Q: Here are the sequences.

The target, a DUF3303 family protein from unclassified Methanomassiliicoccales: MTYCMVTHSWKSEQYKLVARKVIEALQNLPKGTAIISSHVDARLNSAWCVYETGNPDELVSYLVKSVPEMTSQAIPVIQFFPPCADLYKMIHVMSQ

The starting antibody Fv, numbered sequentially along each chain: VH: EVQLVESGGGLVKPGGSLKLSCAASGFTFDDYNMSWVRQTPEKRLEWVAMISNDGDLKYYPDSVKGRFTISRDNAKNTLYLQMSSLRSEDTAMYYCARSHGQNSFGYWGQGTLVTVSS VL: DIQMTQSPASQSASLGESVTITCLASQTINDHLAWYQQKPGKSPQLLIYAAKYLMDGVPSRFSGSGSGTKFSFKISSLQAEDFVSYYCQQGYSDLPTFGGGTKLEIK

Folding the sequences together gives this model.
Amino acid sequence: MTYCMVTHSWKSEQYKLVARKVIEALQNLPKGTAIISSHVDARLNSAWCVYETGNPDELVSYLVKSVPEMTSQAIPVIQFFPPCADLYKMIHVMSQ
Amino acid sequence: EVQLVESGGGLVKPGGSLKLSCAASGFTFDDYNMSWVRQTPEKRLEWVAMISNDGDLKYYPDSVKGRFTISRDNAKNTLYLQMSSLRSEDTAMYYCARSHGQNSFGYWGQGTLVTVSS
Amino acid sequence: DIQMTQSPASQSASLGESVTITCLASQTINDHLAWYQQKPGKSPQLLIYAAKYLMDGVPSRFSGSGSGTKFSFKISSLQAEDFVSYYCQQGYSDLPTFGGGTKLEIK
């Protein structure tokens, strides 16, 4: 399992279509993959998403095929702050 | 089940005008950017116009800028290309195309032939 | 404008062989490169986008690779229906451009 940041970009006029396809794609993520955080720029043409996955290449291929309007690149990352990944897991459990 | 059907091609004299239409079905038309792409008798492919999904942004290469106007009617699911000041080098098969991503063309119609000749 | 130089213009090959077609961009286009197939009398059909991703239904014998300025399209184990024309196209700019095409002919 690794954390990876997937950076996304798309044409801003297509943001509604991209959003609909992304919402559907996130509901059908490959097994063993979870979204950790997602940040979208205020102009609605770029996003930075952190995933936990055992297969980053499979994840990127899935996202690119699910949302062809979106350019995507993955970089392995380490969470610097907050310094503990267990805090996010606890927050997720407490919100269910 | 995406279908794109072009019409309005024909024979026209140099300097003339012609309006092409493309009827779209099988998808939510106003979600997608649309383009016209032509193929010359020499089999070269040339993109000639692109329009954003809402119609606000239009792009043209220098070869047709000022002579061609792309437009769309989202209520009628129809794409248009108004061509004016036609030249012999505009002779081509004109295709309607739907964007797929990264300005690629995922679906194409069958084309309509435009011949510009004396 | 971004110029696309596609080579070769034509290529002869036999059934079951592999062929590679190359496109060079006049400047970086990152991975914004598409490959099209065109059968005689038909419109072009998108096979590959973003340099390497196959459209649904495209056989796995087709592949694409490359980034920046140099891109390759490969057909492994050529079938009879593959002896048609192929085009590359950059979509990095809002002024897309195509390569000159490659006609693949059976030996």

Where do they meet?

A: The site spans the target's loop residues K11, E13, Q14 and P68 to M70, helical L17, R20, K21, V60, S61, V64 and K65, and strand residue T71. All structures and outcomes here are model predictions, unchecked by experiment. Each round is compared with the parent, the best design so far.

Q: What is your best estimate: does heavy-chain H100Y with light-chain D94N strengthen, weaken or preserve binding?

A: Weakens, by this estimate. In the parent, heavy-chain H100 rests on target P68, and light-chain D94 forms a salt bridge with target K11. The variant has no reliable pose. Losing that charge pair may be the cost.

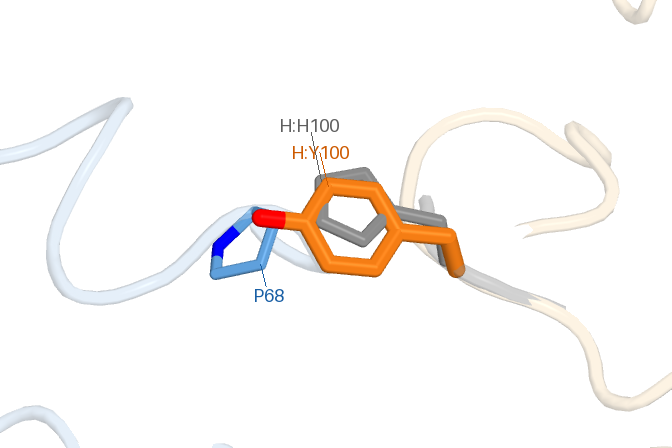
Heavy-chain H100Y near target P68, with the old side chain gray, the new one orange and target residues blue. Only one of the repeated predictions is pictured each time, with dashes for its possible hydrogen bonds; a bond that most other predictions lack is treated as absent in the text.

Q: Can heavy-chain H100Y/Q102N be regarded as beneficial?

A: No, it is predicted to be highly detrimental. Heavy-chain Q102 hydrogen-bonds to target T71, and the shorter asparagine may fall short, though the placement is too uncertain to tell.

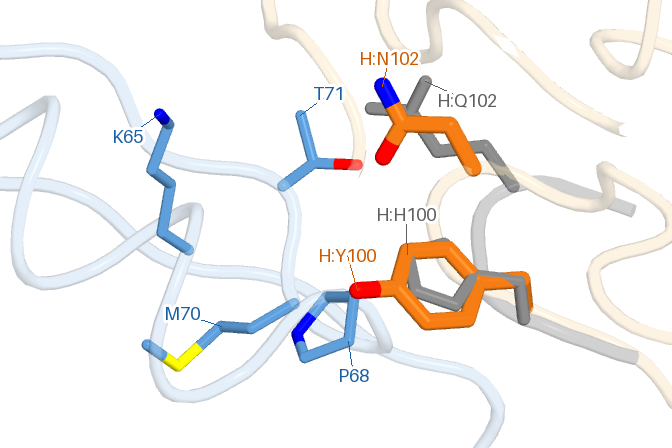
Heavy-chain H100Y/Q102N laid onto the parent's pose, near target P68, M70 and T71.

Q: Does heavy-chain M50D/Q102A with light-chain L54G render the binder less effective?

A: Yes, far less in the prediction, with no dependable pose. Alanine cannot keep the side-chain bond to target T71. Heavy-chain M50 and light-chain L54 only graze target K11 and K65 respectively, but might support their own loops.

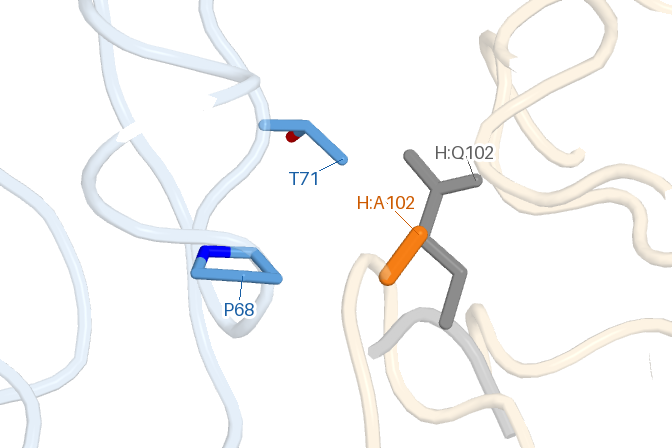
Heavy-chain Q102A near target P68 and T71.

Q: Does heavy-chain G101W with light-chain Y53D make a weaker binder?

A: Yes, a much weaker one is predicted, and its position is unresolved. Heavy-chain G101 skims target P68 and E69, where tryptophan may not fit. Aspartate also removes the light-chain ring lying against target S61 and V64.

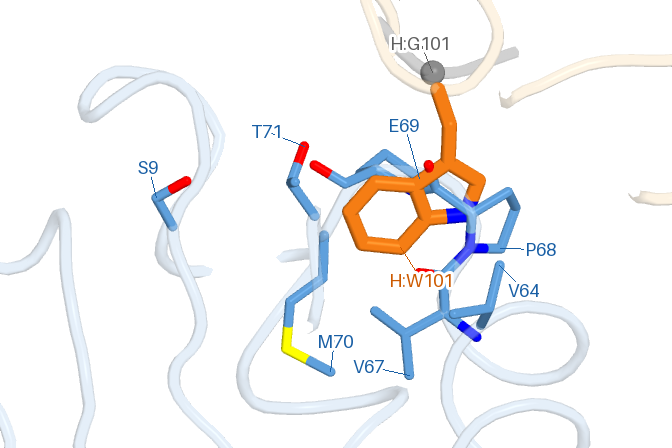
Heavy-chain G101W laid onto the parent's pose, near target P68, E69 and M70.

Q: Tell me plainly whether heavy-chain S52K with light-chain Y49L/Y53S helps or harms.

A: Harms, severely, as modelled. Heavy-chain S52 sits against target E13, while light-chain Y49 covers target V64 and P68 and bonds to the V64 backbone. No convincing pose remains, perhaps because both rings over V64 are gone.

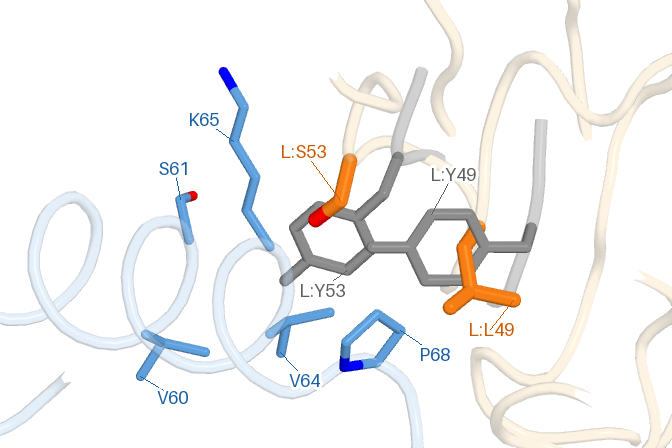
Light-chain Y49L/Y53S near target S61, V64 and P68.

Q: How do you estimate heavy-chain Y32R/L57S/G101F affects binding?

A: It weakens it greatly, by this estimate, leaving no trustworthy pose. Heavy-chain Y32 leans on target L17, and heavy-chain L57 brushes target E13. Trading a ring for a charge beside leucine could hurt, as could again replacing the glycine with bulk.

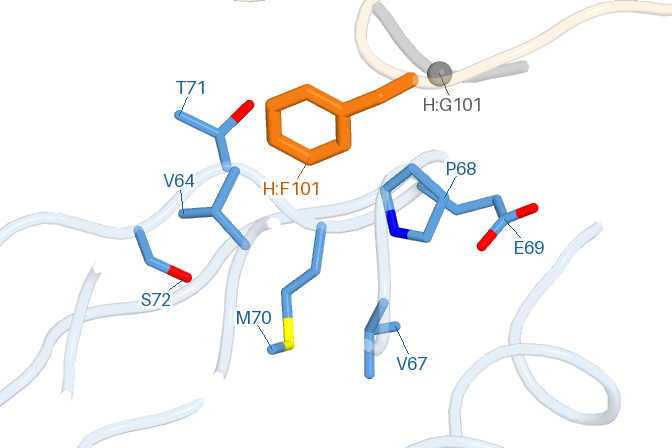
Heavy-chain G101F laid onto the parent's pose, near target P68, E69 and M70.

Q: Is heavy-chain N33L with light-chain Y49R/Y53W beneficial?

A: No, it is computed to be very detrimental, and the docking is uncertain. Leucine cannot reproduce heavy-chain N33's hydrogen bond to target E13, and arginine brings charge to the nonpolar surface of target V64 and P68. The tryptophan's share is unknown.

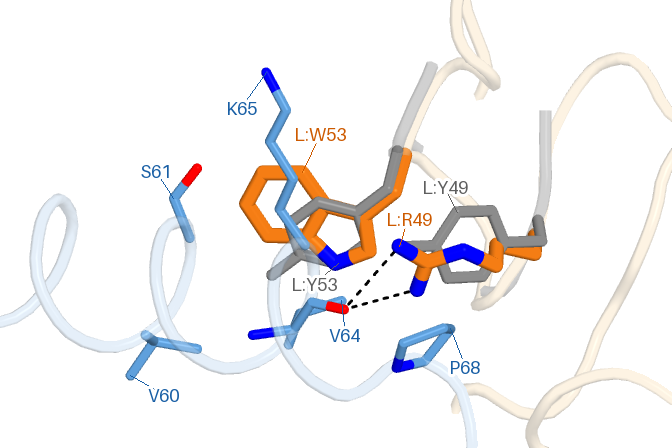
Light-chain Y49R/Y53W near target S61, V64 and P68.

Q: Does light-chain Y49F/S93T render the binder less effective?

A: No, more effective by prediction, so this becomes the parent. Light-chain F49, a framework residue, gives up the bond to target V64's backbone but still covers V64 and P68, suggesting the ring matters more than the hydroxyl. Neither serine nor threonine at light-chain 93 holds a steady contact. The contacts don't explain the gain.

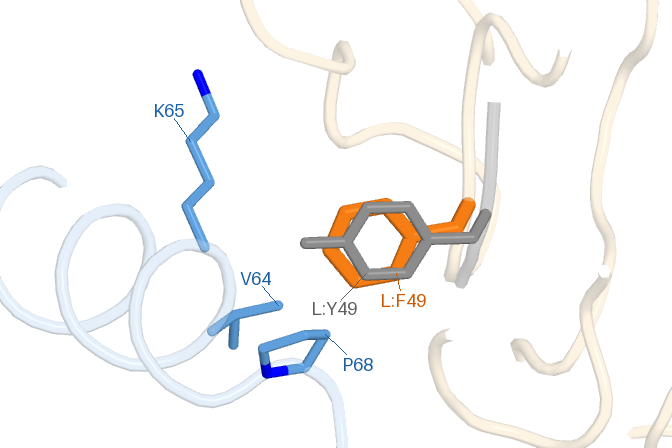
Light-chain Y49F near target V64, K65 and P68.

Q: Does heavy-chain N33D with light-chain F49L make a weaker binder?

A: Yes, far weaker in the model, with no settled pose. Aspartate puts a negative charge where heavy-chain N33 bonds to acidic target E13, and leucine lacks the flat face that covers target V64 and P68. Either could be responsible.

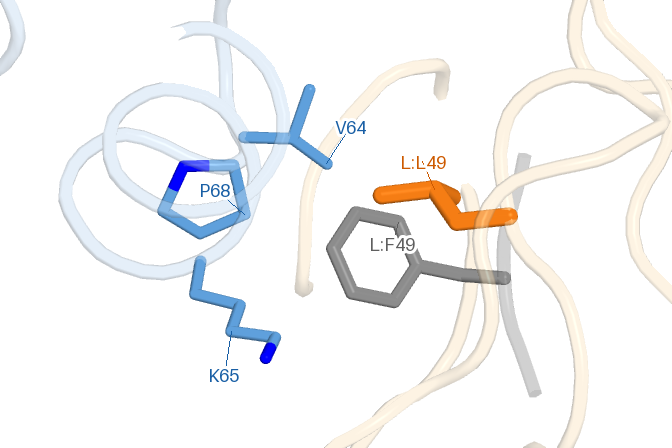
Light-chain F49L near target V64, K65 and P68.

Q: Plainly, does heavy-chain S99D/H100Y with light-chain H32K help or harm?

A: Helps, as predicted, and all three carry forward. Heavy-chain D99 bonds to target Q14, where serine had no stable contact, and heavy-chain Y100 stays on target P68. Light-chain K32 touches and bonds to target T71, which histidine only grazed. Heavy-chain Q102 adds bonds to the backbone of target P68 and M70. Credit cannot be divided, but H100Y is evidently tolerated in this company.

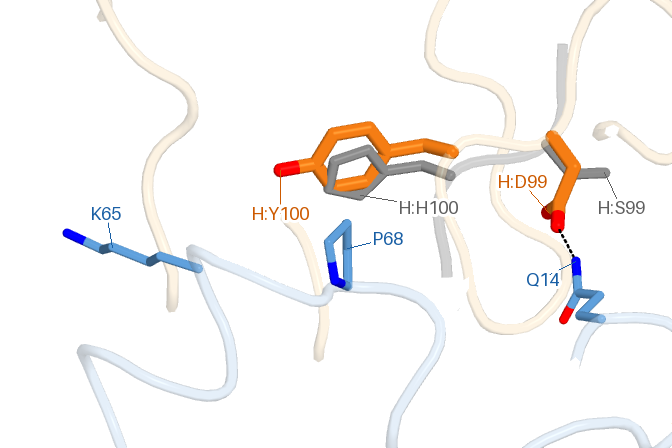
Heavy-chain S99D/H100Y near target Q14, K65 and P68.

Q: By your estimate, does heavy-chain N33Q/Q102R strengthen, weaken or preserve binding?

A: Roughly preserves it, by this estimate, so the parent stays. Heavy-chain Q33 bonds to target K11 instead of E13. Heavy-chain R102 keeps the bonds to target P68 and T71, drops the one to M70, and rests against E69 and T71. Heavy-chain L57 settles onto target E13 as heavy-chain S52 and N53 leave it. Gains and losses may cancel.

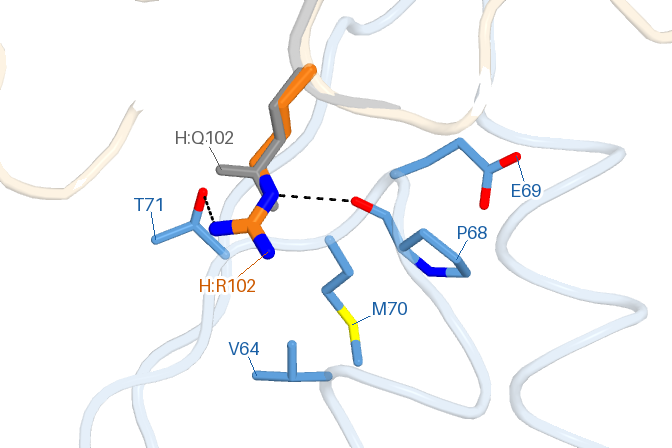
Heavy-chain Q102R near target P68, E69, M70 and T71.

Q: Can heavy-chain L57R/N103Y with light-chain Y53I be considered beneficial?

A: No, it is modelled as strongly detrimental, without a credible pose. Heavy-chain N103's bond to target K11 and light-chain Y53's cover of target S61, V64 and K65 both seem plausible losses. Heavy-chain L57 scarcely reaches target E13, and arginine's effect there is unclear.

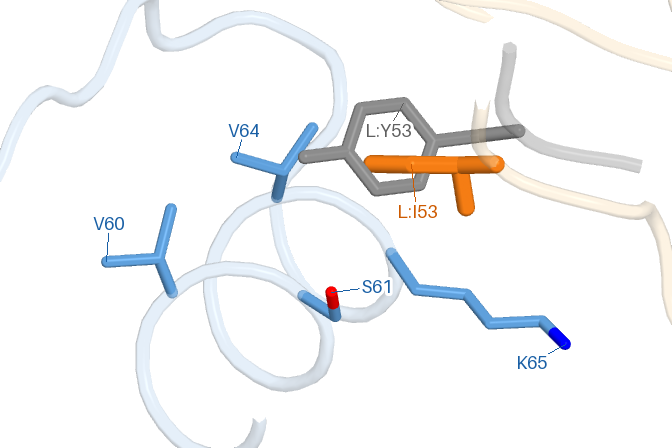
Light-chain Y53I near target S61, V64 and K65.

Q: Does heavy-chain N33Y/Q102Y with light-chain F49Y render the binder less effective?

A: Yes, much less, by prediction, and no firm placement emerges. Light-chain Y49 fitted the starting design, so suspicion falls more on the heavy-chain rings, which replace slender amides bonding to target E13 and to P68, M70 and T71.

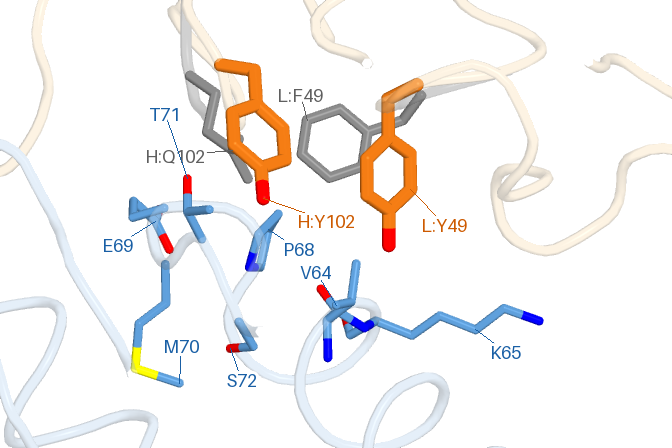
Heavy-chain Q102Y and light-chain F49Y laid onto the parent's pose, near target V64, P68 and T71.

Q: Does heavy-chain D99S with light-chain F49Y make a weaker binder?

A: Yes, these reversions are predicted to weaken it. Heavy-chain S99 hardly touches target Q14, losing the hydrogen bond, and light-chain Y49 keeps target P68 but slips off V64. Heavy-chain Q102 trades its backbone bonds at target P68 and M70 for ones at S9 and E69, suggesting a shifted fit.

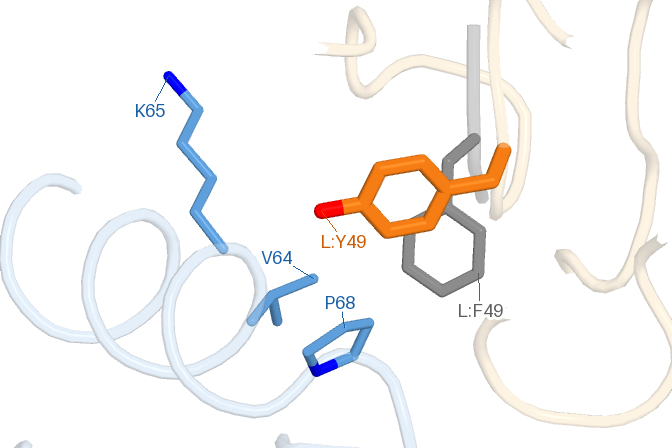
Light-chain F49Y near target V64, K65 and P68.

Q: Tell me plainly whether heavy-chain N33Q/N53H helps or harms.

A: Helps, in the prediction, making a new parent. Heavy-chain Q33 again switches from target E13 to K11, but now heavy-chain H53 holds E13 and its backbone as asparagine did. Keeping that grip may be what distinguishes this from N33Q/Q102R. Heavy-chain Y32 gains a bond to target K21, and heavy-chain L57 and Q102 settle against target E13 and E69 respectively. Heavy-chain S52 leaves E13, and heavy-chain D99 loses its bond to target Q14.

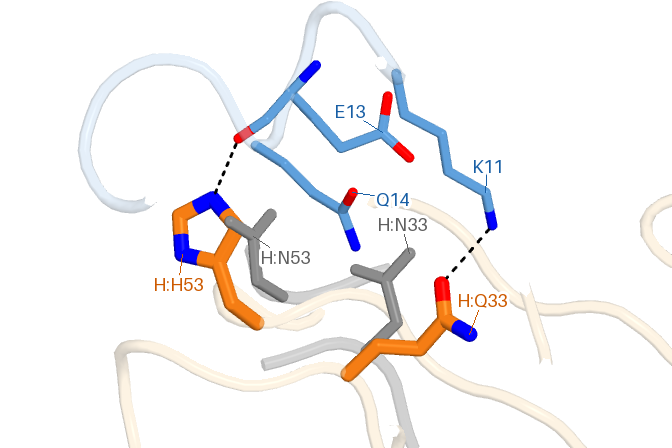
Heavy-chain N33Q/N53H near target K11, E13 and Q14.

Q: What is your estimate for heavy-chain Y32E with light-chain Y53D?

A: Weaker binding, by this estimate. Heavy-chain E32 abandons target L17 and K21 and lies near target E69, where like charges probably repel. Light-chain D53 only skims target V64, having lost the ring's cover of S61 and V64. Heavy-chain H53's backbone bond to target E13 also goes, though light-chain K32 leans onto target T71.

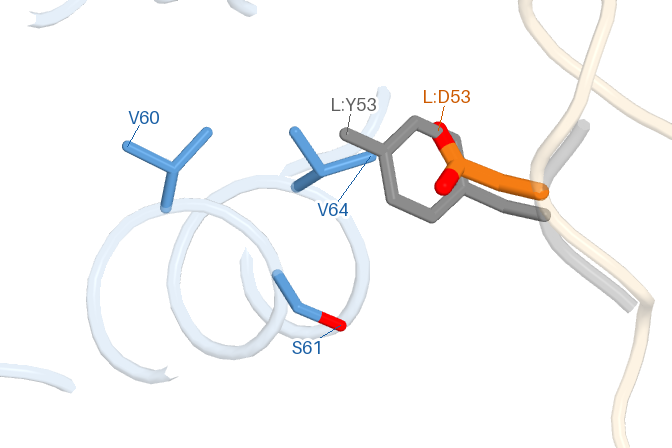
Light-chain Y53D near target V60, S61 and V64.

Q: Is heavy-chain D99T with light-chain D94L beneficial?

A: No, it is predicted to be very detrimental. Neither new residue holds a steady contact. Heavy-chain D99 was only brushing target Q14, so the lost light-chain salt bridge to target K11 is the likelier cause. Heavy-chain L57 and Q102 also come away from target E13 and E69.

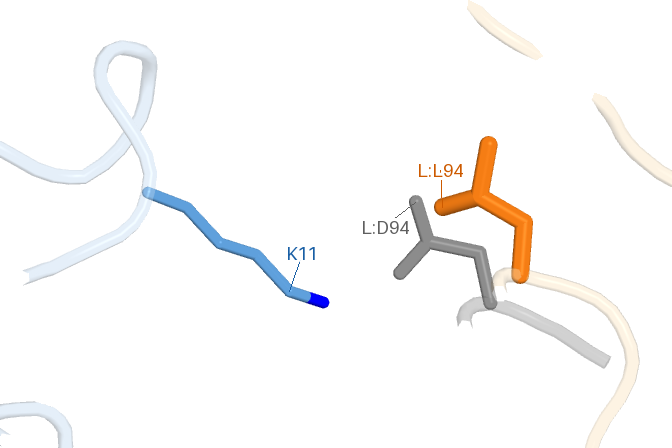
Light-chain D94L near target K11.

Q: Which design comes out best overall?

A: The one carrying heavy-chain N33Q/N53H/S99D/H100Y and light-chain H32K/Y49F/S93T. It is predicted to be far better than the start, with a confidently modelled interface.

Its sequence: VH: EVQLVESGGGLVKPGGSLKLSCAASGFTFDDYQMSWVRQTPEKRLEWVAMISHDGDLKYYPDSVKGRFTISRDNAKNTLYLQMSSLRSEDTAMYYCARDYGQNSFGYWGQGTLVTVSS VL: DIQMTQSPASQSASLGESVTITCLASQTINDKLAWYQQKPGKSPQLLIFAAKYLMDGVPSRFSGSGSGTKFSFKISSLQAEDFVSYYCQQGYTDLPTFGGGTKLEIK

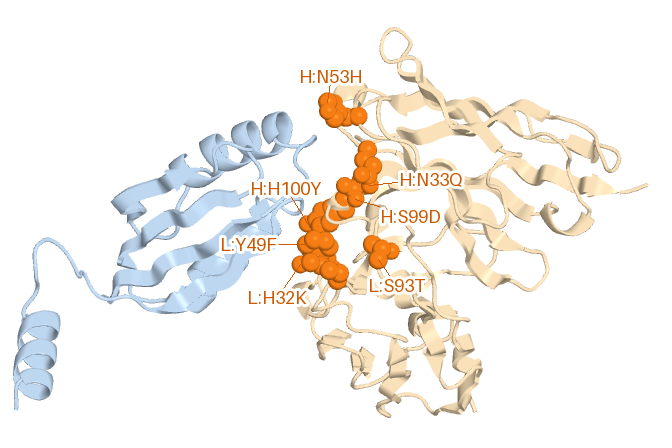
The final complex, with the target pale blue, the binder pale orange and side chains that differ from the start as orange spheres.

Q: What does this target want from a binder?

A: The predictions favor polar partners for its charged residues. Target K11 takes an acid, light-chain D94, and amides, heavy-chain Q33 and N103. Target R20 pairs with heavy-chain D31, while heavy-chain H53 and L57 hold target E13.

Its nonpolar patches suit rings: light-chain F49 and Y53 over target V64, heavy-chain Y100 on target P68, and heavy-chain Y32 on target L17, bonding to K21. The target's P68 to T71 stretch suits long hydrogen-bond donors such as heavy-chain Q102 and light-chain K32.

The predictions argue against removing the light-chain D94 charge, losing the rings over target V64, putting bulk at heavy-chain G101, placing a short or aromatic residue at heavy-chain 102, or using acids at heavy-chain 32 or 33. Every round combines mutations, so each of these preferences remains an inference.